# Fitting a minibinder to a Noviherbaspirillum thioesterase

The site on this Noviherbaspirillum thioesterase combines a strand, part of a helix and loops carrying both positive and negative charges. Water serves such polar groups well, so a binder must repay whatever hydration it takes away. The candidate is a 67-residue minibinder.

Target sequence: MEKNVYQYQYTVSWSDLDANVHMRNTGYLDYAAQTRFMYLKESGFTPADFKEAGIGPVIFSEQIAYHKEFHFLENFSVTMELGGLSEDGAKFIMVNRFYKADGRLAAEVATRGAWFNLADRRVGPPPQALNDALLRLPRTENFETL

Starting binder: GFDSARLRIEPLEDDGEERARVEISATDEDGKTYTLVFEGPAEPVLAFASRLSFSDVMEIIEEHMNN

The two are predicted to dock like this:
């Protein structure tokens, strides 16, 4: 039984597609990022909170694993999951899984990064509210302590 | 044929120059994975990666295997 599944519903738009009518990698990355910020906003850490705290994410790498294509006007969902976290919460792996309407896994985005203080230009622990939002996420089966 | 593919994008910096590394891979039905790496100045490398789809990754790797 799935509990605490955070997910967001989308429909493939024309701008997501390549010339062969398949979703481009930027489409996957954009939906993943949208999902991450939607989750954080709903969990009490909004874009205004990022601005006020003077922090933002720094991305070390992103990986897309593909299993099935998405086509124009197809409905799909994207999850929000935690793949890794350092002890102080400064470094993270966020995972976004893309599901077909029938429940099949089509793709997975894994984003490795850290919280970055914009004024002093250093990686460091996030505000407690942001860390708490990440700690509420379901963890992937291969969760890493970073 | 291939059952799955991956795309990994890593921004880099080398001696003050913005660079990027893009790794594509595909896994066949036997579980064997084939990987290609593209590295260079960030703008053209990221532009290349941004146009790829799942099928593009598989086709590029298949063509490389046949050469």
């Amino acid at each position: 039984m799935e509990k605490n599944v955070y997910q967001y519903q989308y429909t493939v738009s024309w701008s997501d597609l390549d010339a062969n009518v398949h979703m481009r990698n930027t489409g996957y990355l954009d939906y993943a990022a949208q999902t991450r910020f939607m989750y954080l906003k709903e969990s009490g850490f909004t874009p205004a909170d990022f601005k006020e705290a003077g922090i933002g994410p720094v991305i070390f790498s992103e990986q897309i694993a593909y299993h099935k294509e998405f086509h124009f006007l197809e409905n799909f969902s994207v999850t929000m999951e935690l793949g890794g976290l350092s002890e102080d919460g400064a470094k993270f792996i966020m995972v976004n899984r893309f599901y077909k309407a029938d429940g099949r896994l089509a793709a997975e985005v894994a984003t490795r990064g850290a919280w970055f203080n914009l004024a002093d230009r250093r990686v460091g622990p996030p505000p407690q509210a942001l860390n708490d939002a990440l700690l509420r996420l379901p963890r992937t089966e291969n969760f890493e302590t970073l | 044929g291939f059952d799955s593919a991956r795309l990994r994008i890593e921004p880099l910096e080398d001696d003050g120059e913005e660079r990027a590394r893009v790794e594509i891979s595909a896994t066949d039905e036997d579980g064997k994975t084939y990987t290609l790496v593209f590295e260079g100045p960030a703008e053209p490398v990221l532009a290349f990666a941004s146009r790829l789809s799942f099928s593009d990754v598989m086709e590029i790797i298949e063509e490389h295997m046949n050469n």

All structures and binding effects here are computed estimates that experiments would have to confirm. Each design adds substitutions to the incumbent, the best binder so far, and is compared with it.

## R8A + F54A

Q: The starting binder has no reliable placement on the target, and so no known contacts. What comes of trimming R8 in its first strand and F54 in its second helix to alanine?

A: The design is predicted to bind worse. It also lacks a reliable placement, so contacts cannot explain the difference.

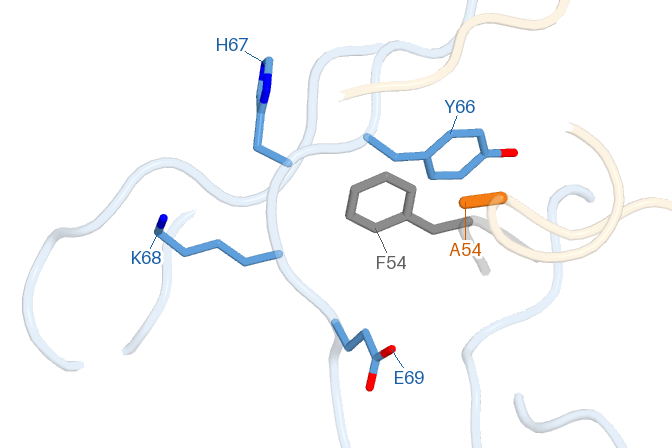
F54A near target Y66, H67, K68 and E69, with the old side chain gray, the new one orange and target residues blue. Here and below, any dashes link polar atoms that lie close in one sampled model; the text follows the consensus of the predictions, so the two can differ.

## L7F + A49L + R51K

Q: What about enlarging binder L7 in the first strand and A49 in the first helix, while lysine replaces nearby R51? None has an established partner.

A: By the model, this design is less likely to bind. Its position remains uncertain, leaving no structural explanation, and the starting binder stays.

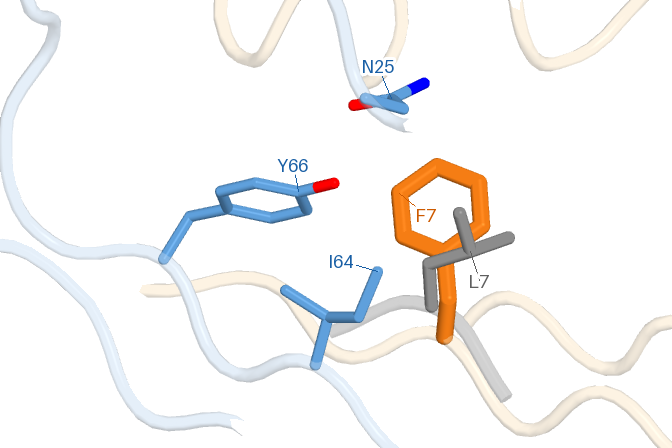
L7F with target N25, I64 and Y66.

## P11R + F54M

Q: Binder P11, in the first strand, and F54 likewise have no defined contacts. How do arginine and methionine fare there?

A: The pair is predicted to improve binding and becomes the incumbent, now with a definite placement. R11 makes a backbone hydrogen bond with target F60 and a salt bridge with target E62. M54 lies against the target's Y66, H67, K68 and E69. Arginine supplies the backbone NH that proline lacks, and flexible methionine may follow the surface better than a rigid ring. Either could be responsible.

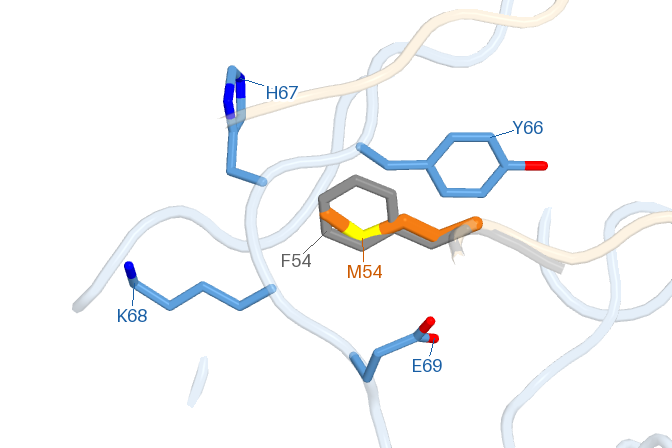
F54M with target Y66, H67, K68 and E69.

## M54P + D56S

Q: Binder M54 covers target Y66 through E69, while binder D56 sits near the similarly charged target D18. What do proline and serine change?

A: Predicted binding is about the same, so the incumbent stays. P54 touches only Y66 and E69, and S56 has no lasting partner. Relief of repulsion may offset the reduced packing, or both effects may be small.

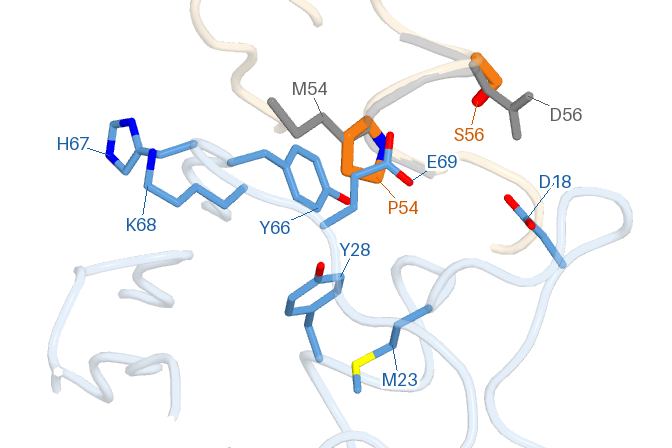
M54P + D56S with target D18, Y66, H67, K68 and E69.

## E10K + R11K

Q: Binder E10 rests against target S61, and R11 engages target F60 and E62. What if both become lysine?

A: The design is predicted to bind worse, and its placement becomes uncertain. Lysine keeps the charge at 11 but lacks arginine's broad hydrogen-bonding group. The charge reversal at 10 could equally be the cause.

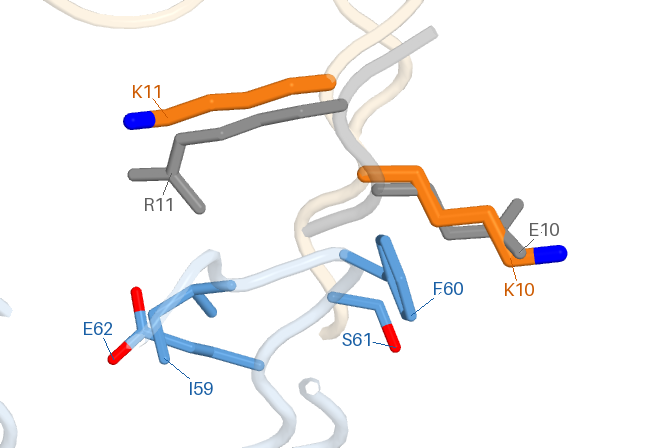
E10K + R11K with target I59, F60, S61 and E62.

## L52E

Q: L52, in a binder loop, forms a backbone hydrogen bond with target N25. What does glutamate do here?

A: The model sees little change, and leucine stays. E52 keeps that bond and adds another from its backbone to N25. These contacts use the main chain, which may be why such a different side chain is tolerated.

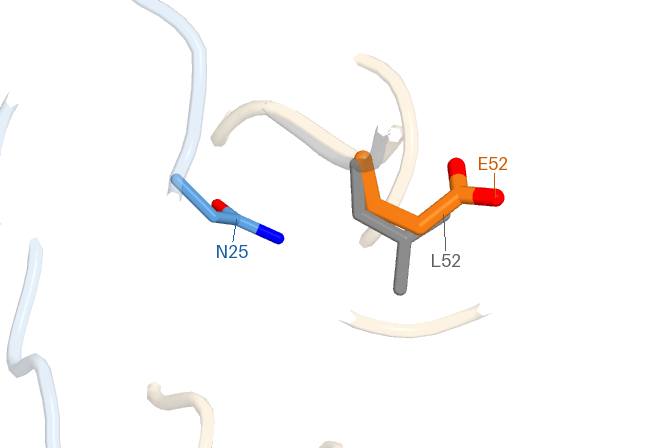
L52E with target N25.

## I9Q

Q: I9, in the binder's first strand, pairs its backbone with target E62. What follows from a polar glutamine?

A: This design is more likely to bind, by the model, and takes over as incumbent. Q9 keeps the pairing and adds hydrogen bonds to target N25 and E62. Elsewhere, binder S53 gains contact with target H22, while binder L7 loses its packing against target I64. The amide probably satisfies polar groups that isoleucine could not.

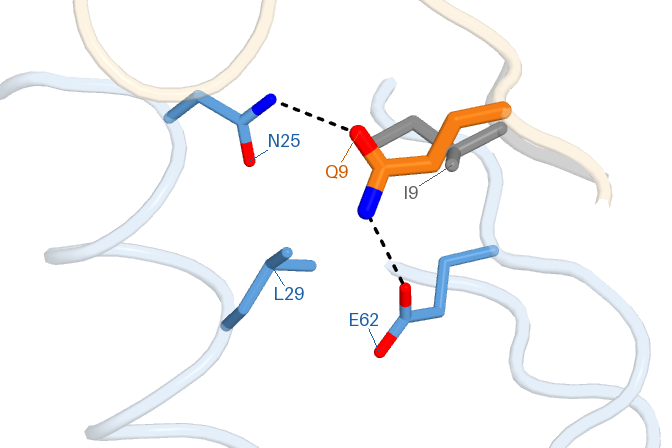
I9Q with target N25, L29 and E62.

## D3N + E10D + R51T

Q: Binder D3 grazes target H67, E10 leans on target S61, and R51 brushes target D18 and R24. How do asparagine, aspartate and threonine compare?

A: Predicted binding hardly moves, and none is kept. D10 hydrogen-bonds to S61, while N3 and T51 remain marginal. An exposed hydrogen bond may gain little over one made with water.

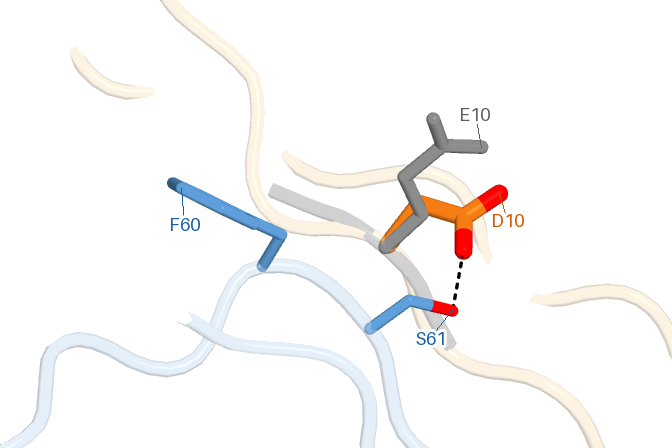
E10D with target F60 and S61.

## Q9Y + M54Q

Q: Binder Q9 bonds to target N25 and E62, and M54 spans target Y66 through E69. What happens with tyrosine at 9 and glutamine at 54?

A: The design is predicted to bind far worse. Y9 still engages E62 but misses N25, and Q54 touches only Y66. Binder S53 and S55 also lose contacts with target H22 and E69, respectively. Both regions seem to loosen, so neither substitution can be singled out.

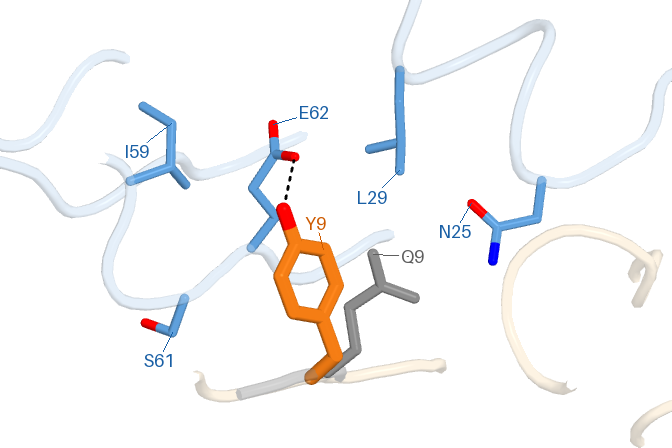
Q9Y with target N25, L29, I59, S61 and E62.

## R6I + R8W

Q: Binder R6 and R8 both lie against target Q63, with R8 also near the positive target R112. What do isoleucine and tryptophan offer?

A: The predicted result is roughly a tie, and the arginines stay. I6 touches target Q63 and A65, and W8 touches target S61 and Q63. Wider contact and removal of the like charge bring no net gain, for reasons the contacts do not reveal.

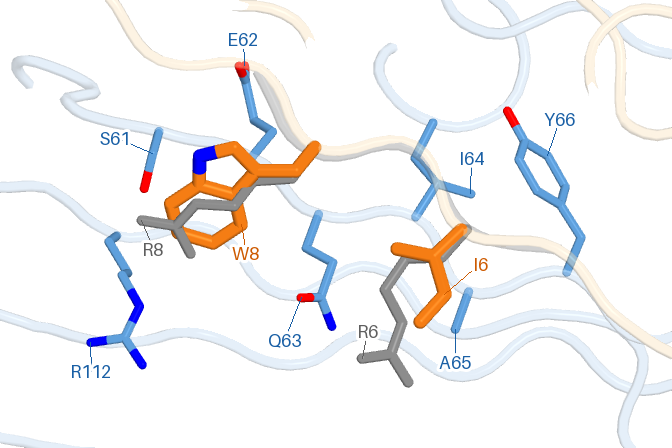
R6I + R8W with target S61, Q63, A65 and R112.

## A5F + R51Q

Q: Binder A5 touches target Y66 and pairs with its backbone, while R51 only skims target D18 and R24. How do phenylalanine and glutamine do?

A: Together they are predicted to impair binding. F5 keeps alanine's contacts and Q51 settles against R24, but binder L7 trades target N25 for Y66. The larger ring may shift how the strand sits.

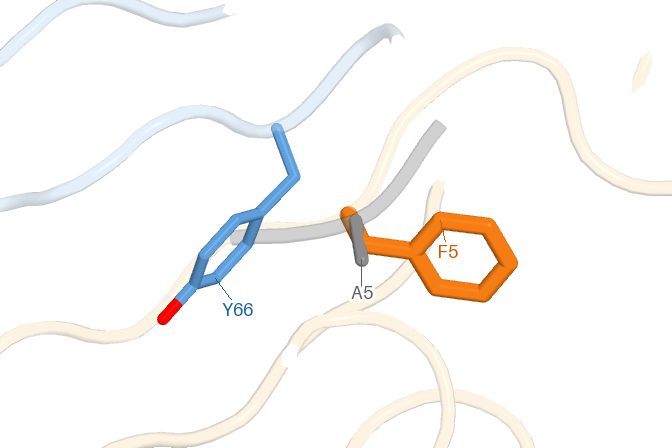
A5F with target Y66.

## A5F + R6T

Q: Suppose phenylalanine replaces binder A5, beside target Y66, while threonine replaces R6, beside target Q63?

A: This design is also less likely to bind, by the model. F5 stays with Y66, and T6 touches target A65 instead of Q63. Binder L7 gains contact with Y66, and Q9 with target E62. A5F is common to both setbacks, suggesting that bulk is unwelcome here, though it is never tested alone.

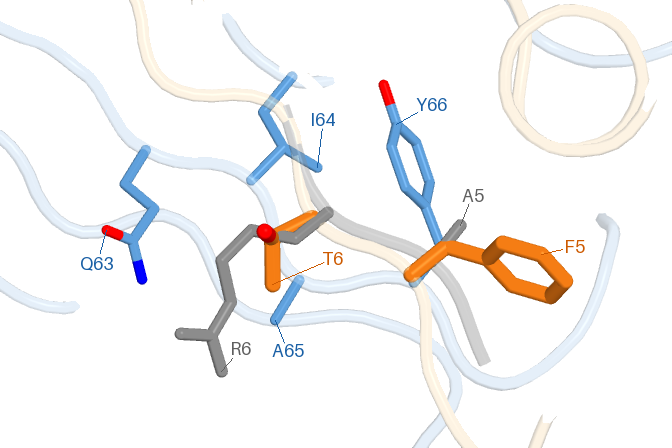
A5F + R6T with target Q63, I64, A65 and Y66.

## R6V + R8L

Q: Binder R6 and R8 still flank target Q63, with R8 near target R112. What do valine and leucine bring?

A: The design is predicted to bind better and becomes the incumbent. V6 rests on target Q63 and A65, and L8 on Q63, without the nearby like charge. R6I + R8W removed that charge too, so charge alone is an insufficient explanation. These smaller nonpolar side chains may fit the strand more comfortably.

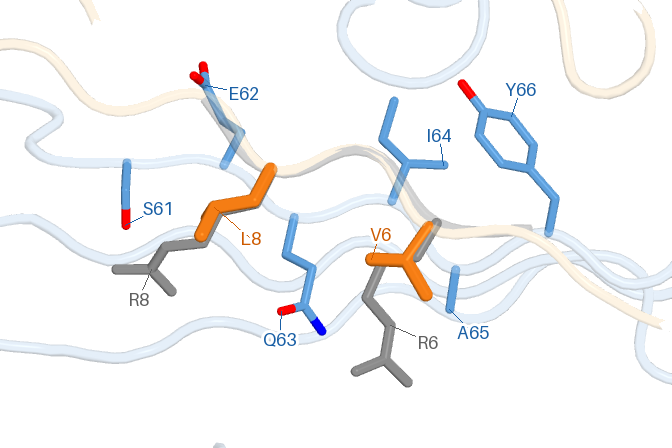
R6V + R8L with target S61, Q63 and A65.

## E10Q + L52I

Q: Binder E10 touches target S61, and L52 bonds through its backbone to target N25. What is the effect of two close chemical relatives?

A: By the model, the design is far less likely to bind. Both positions keep their contacts, though binder S53 loses target H22. Isoleucine's branch near the backbone might strain a loop that accepts leucine and glutamate. Alternatively, position 10 may need the negative charge that aspartate preserved. The contacts do not settle it.

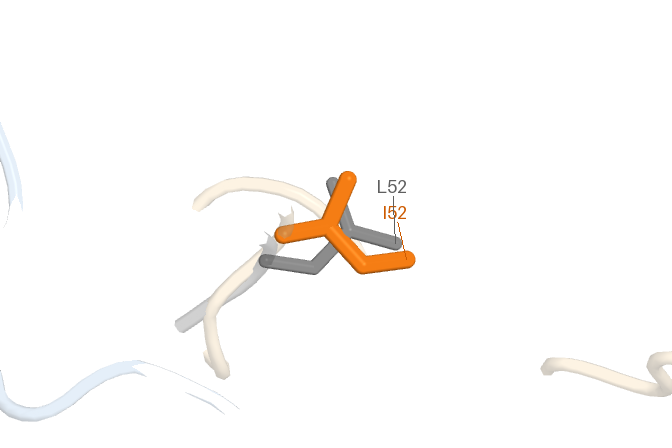
L52I, with no target residue near enough to be drawn.

## A49T

Q: A49, in the binder's first helix, offers a backbone hydrogen bond to target N25. How does threonine behave there?

A: This single substitution is predicted to impair binding severely, and no reliable placement remains. Threonine is larger and less suited to helices, so it may crowd or distort this segment. The earlier setback involving A49L is consistent with limited room.

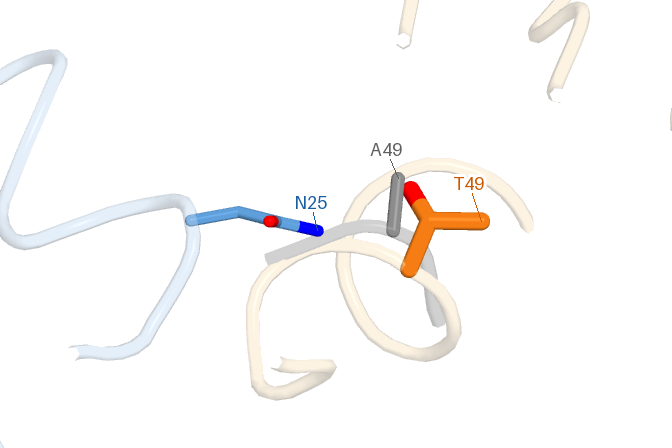
A49T with target N25.

## A5W + M54G

Q: Binder A5 and M54 both touch target Y66, with M54 continuing along to target E69. What if one grows to tryptophan and the other shrinks to glycine?

A: The design is predicted to bind much worse and loses its defined placement. Tryptophan could crowd the strand, while glycine removes side-chain packing and may loosen the helix. Their effects cannot be separated.

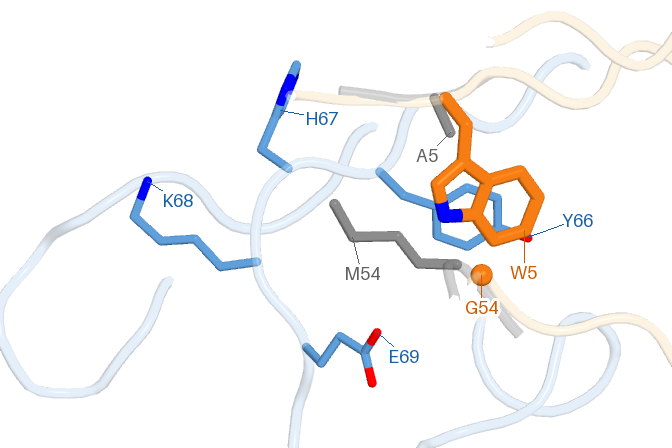
A5W + M54G with target Y66, H67, K68 and E69.

## S50G + R51E + M65L

Q: Binder S50 bonds through its backbone to target T26, R51 grazes target D18 and R24, and M65 in the second helix has no lasting target contact. What do glycine, glutamate and leucine do?

A: They are predicted to improve binding, and all are kept. G50 preserves the bonds to T26, E51 forms a salt bridge with R24, and L65 remains without a steady partner. Opposite charges plausibly help, since designs with lysine, threonine or glutamine at 51 show no gain. The other substitutions may also contribute.

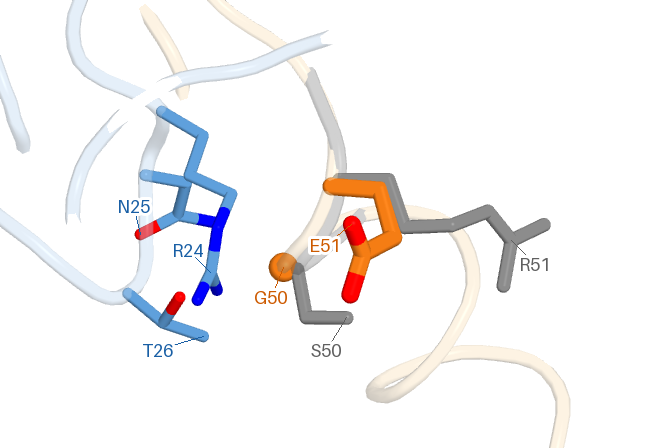
S50G + R51E with target R24, N25 and T26.

## What this target wants

The best design overall carries R6V + R8L + I9Q + P11R + S50G + R51E + F54M + M65L and is predicted to bind far better than the start, with a well-defined modelled interface.

Final binder: GFDSAVLLQERLEDDGEERARVEISATDEDGKTYTLVFEGPAEPVLAFAGELSMSDVMEIIEEHLNN

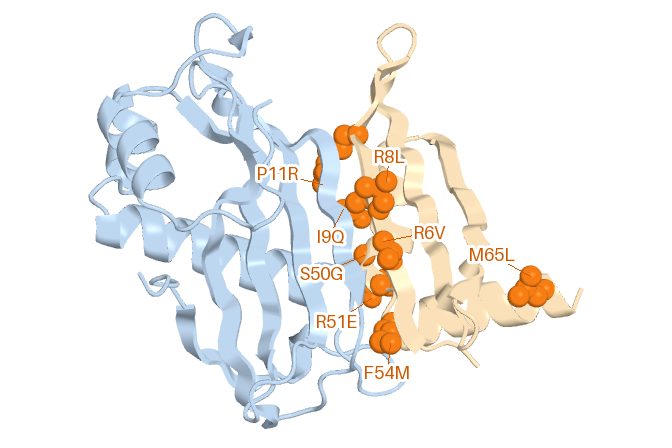
The whole final complex, with the target pale blue, the binder pale orange and side chains that differ from the start as orange spheres.

The predictions favor a binder strand whose positions 5, 7, 9 and 11 pair with the backbones of target Y66, I64, E62 and F60. Along it, they favor small alanine at 5, modest nonpolar side chains at 6 and 8 over target Q63, and an acid at 10. Glutamine at 9 bonds to target N25 and E62, and arginine at 11 complements E62. The support for Q9 is the most direct, because it is tested alone.

In the second region, binder positions 49, 50 and 52 hold target N25 and T26 through the backbone. The model favors alanine at 49, glutamate at 51 facing target R24, and methionine at 54 along the target's Y66 to E69, although proline is tolerated there alongside D56S. Binder S53 and S55 add hydrogen bonds to target D18, H22 and E69.

The clearest predicted thing to avoid is threonine at 49. Evidence from combined substitutions also argues against aromatics at 5, tyrosine at 9, lysines at 10 and 11, isoleucine at 52, and glutamine or glycine at 54.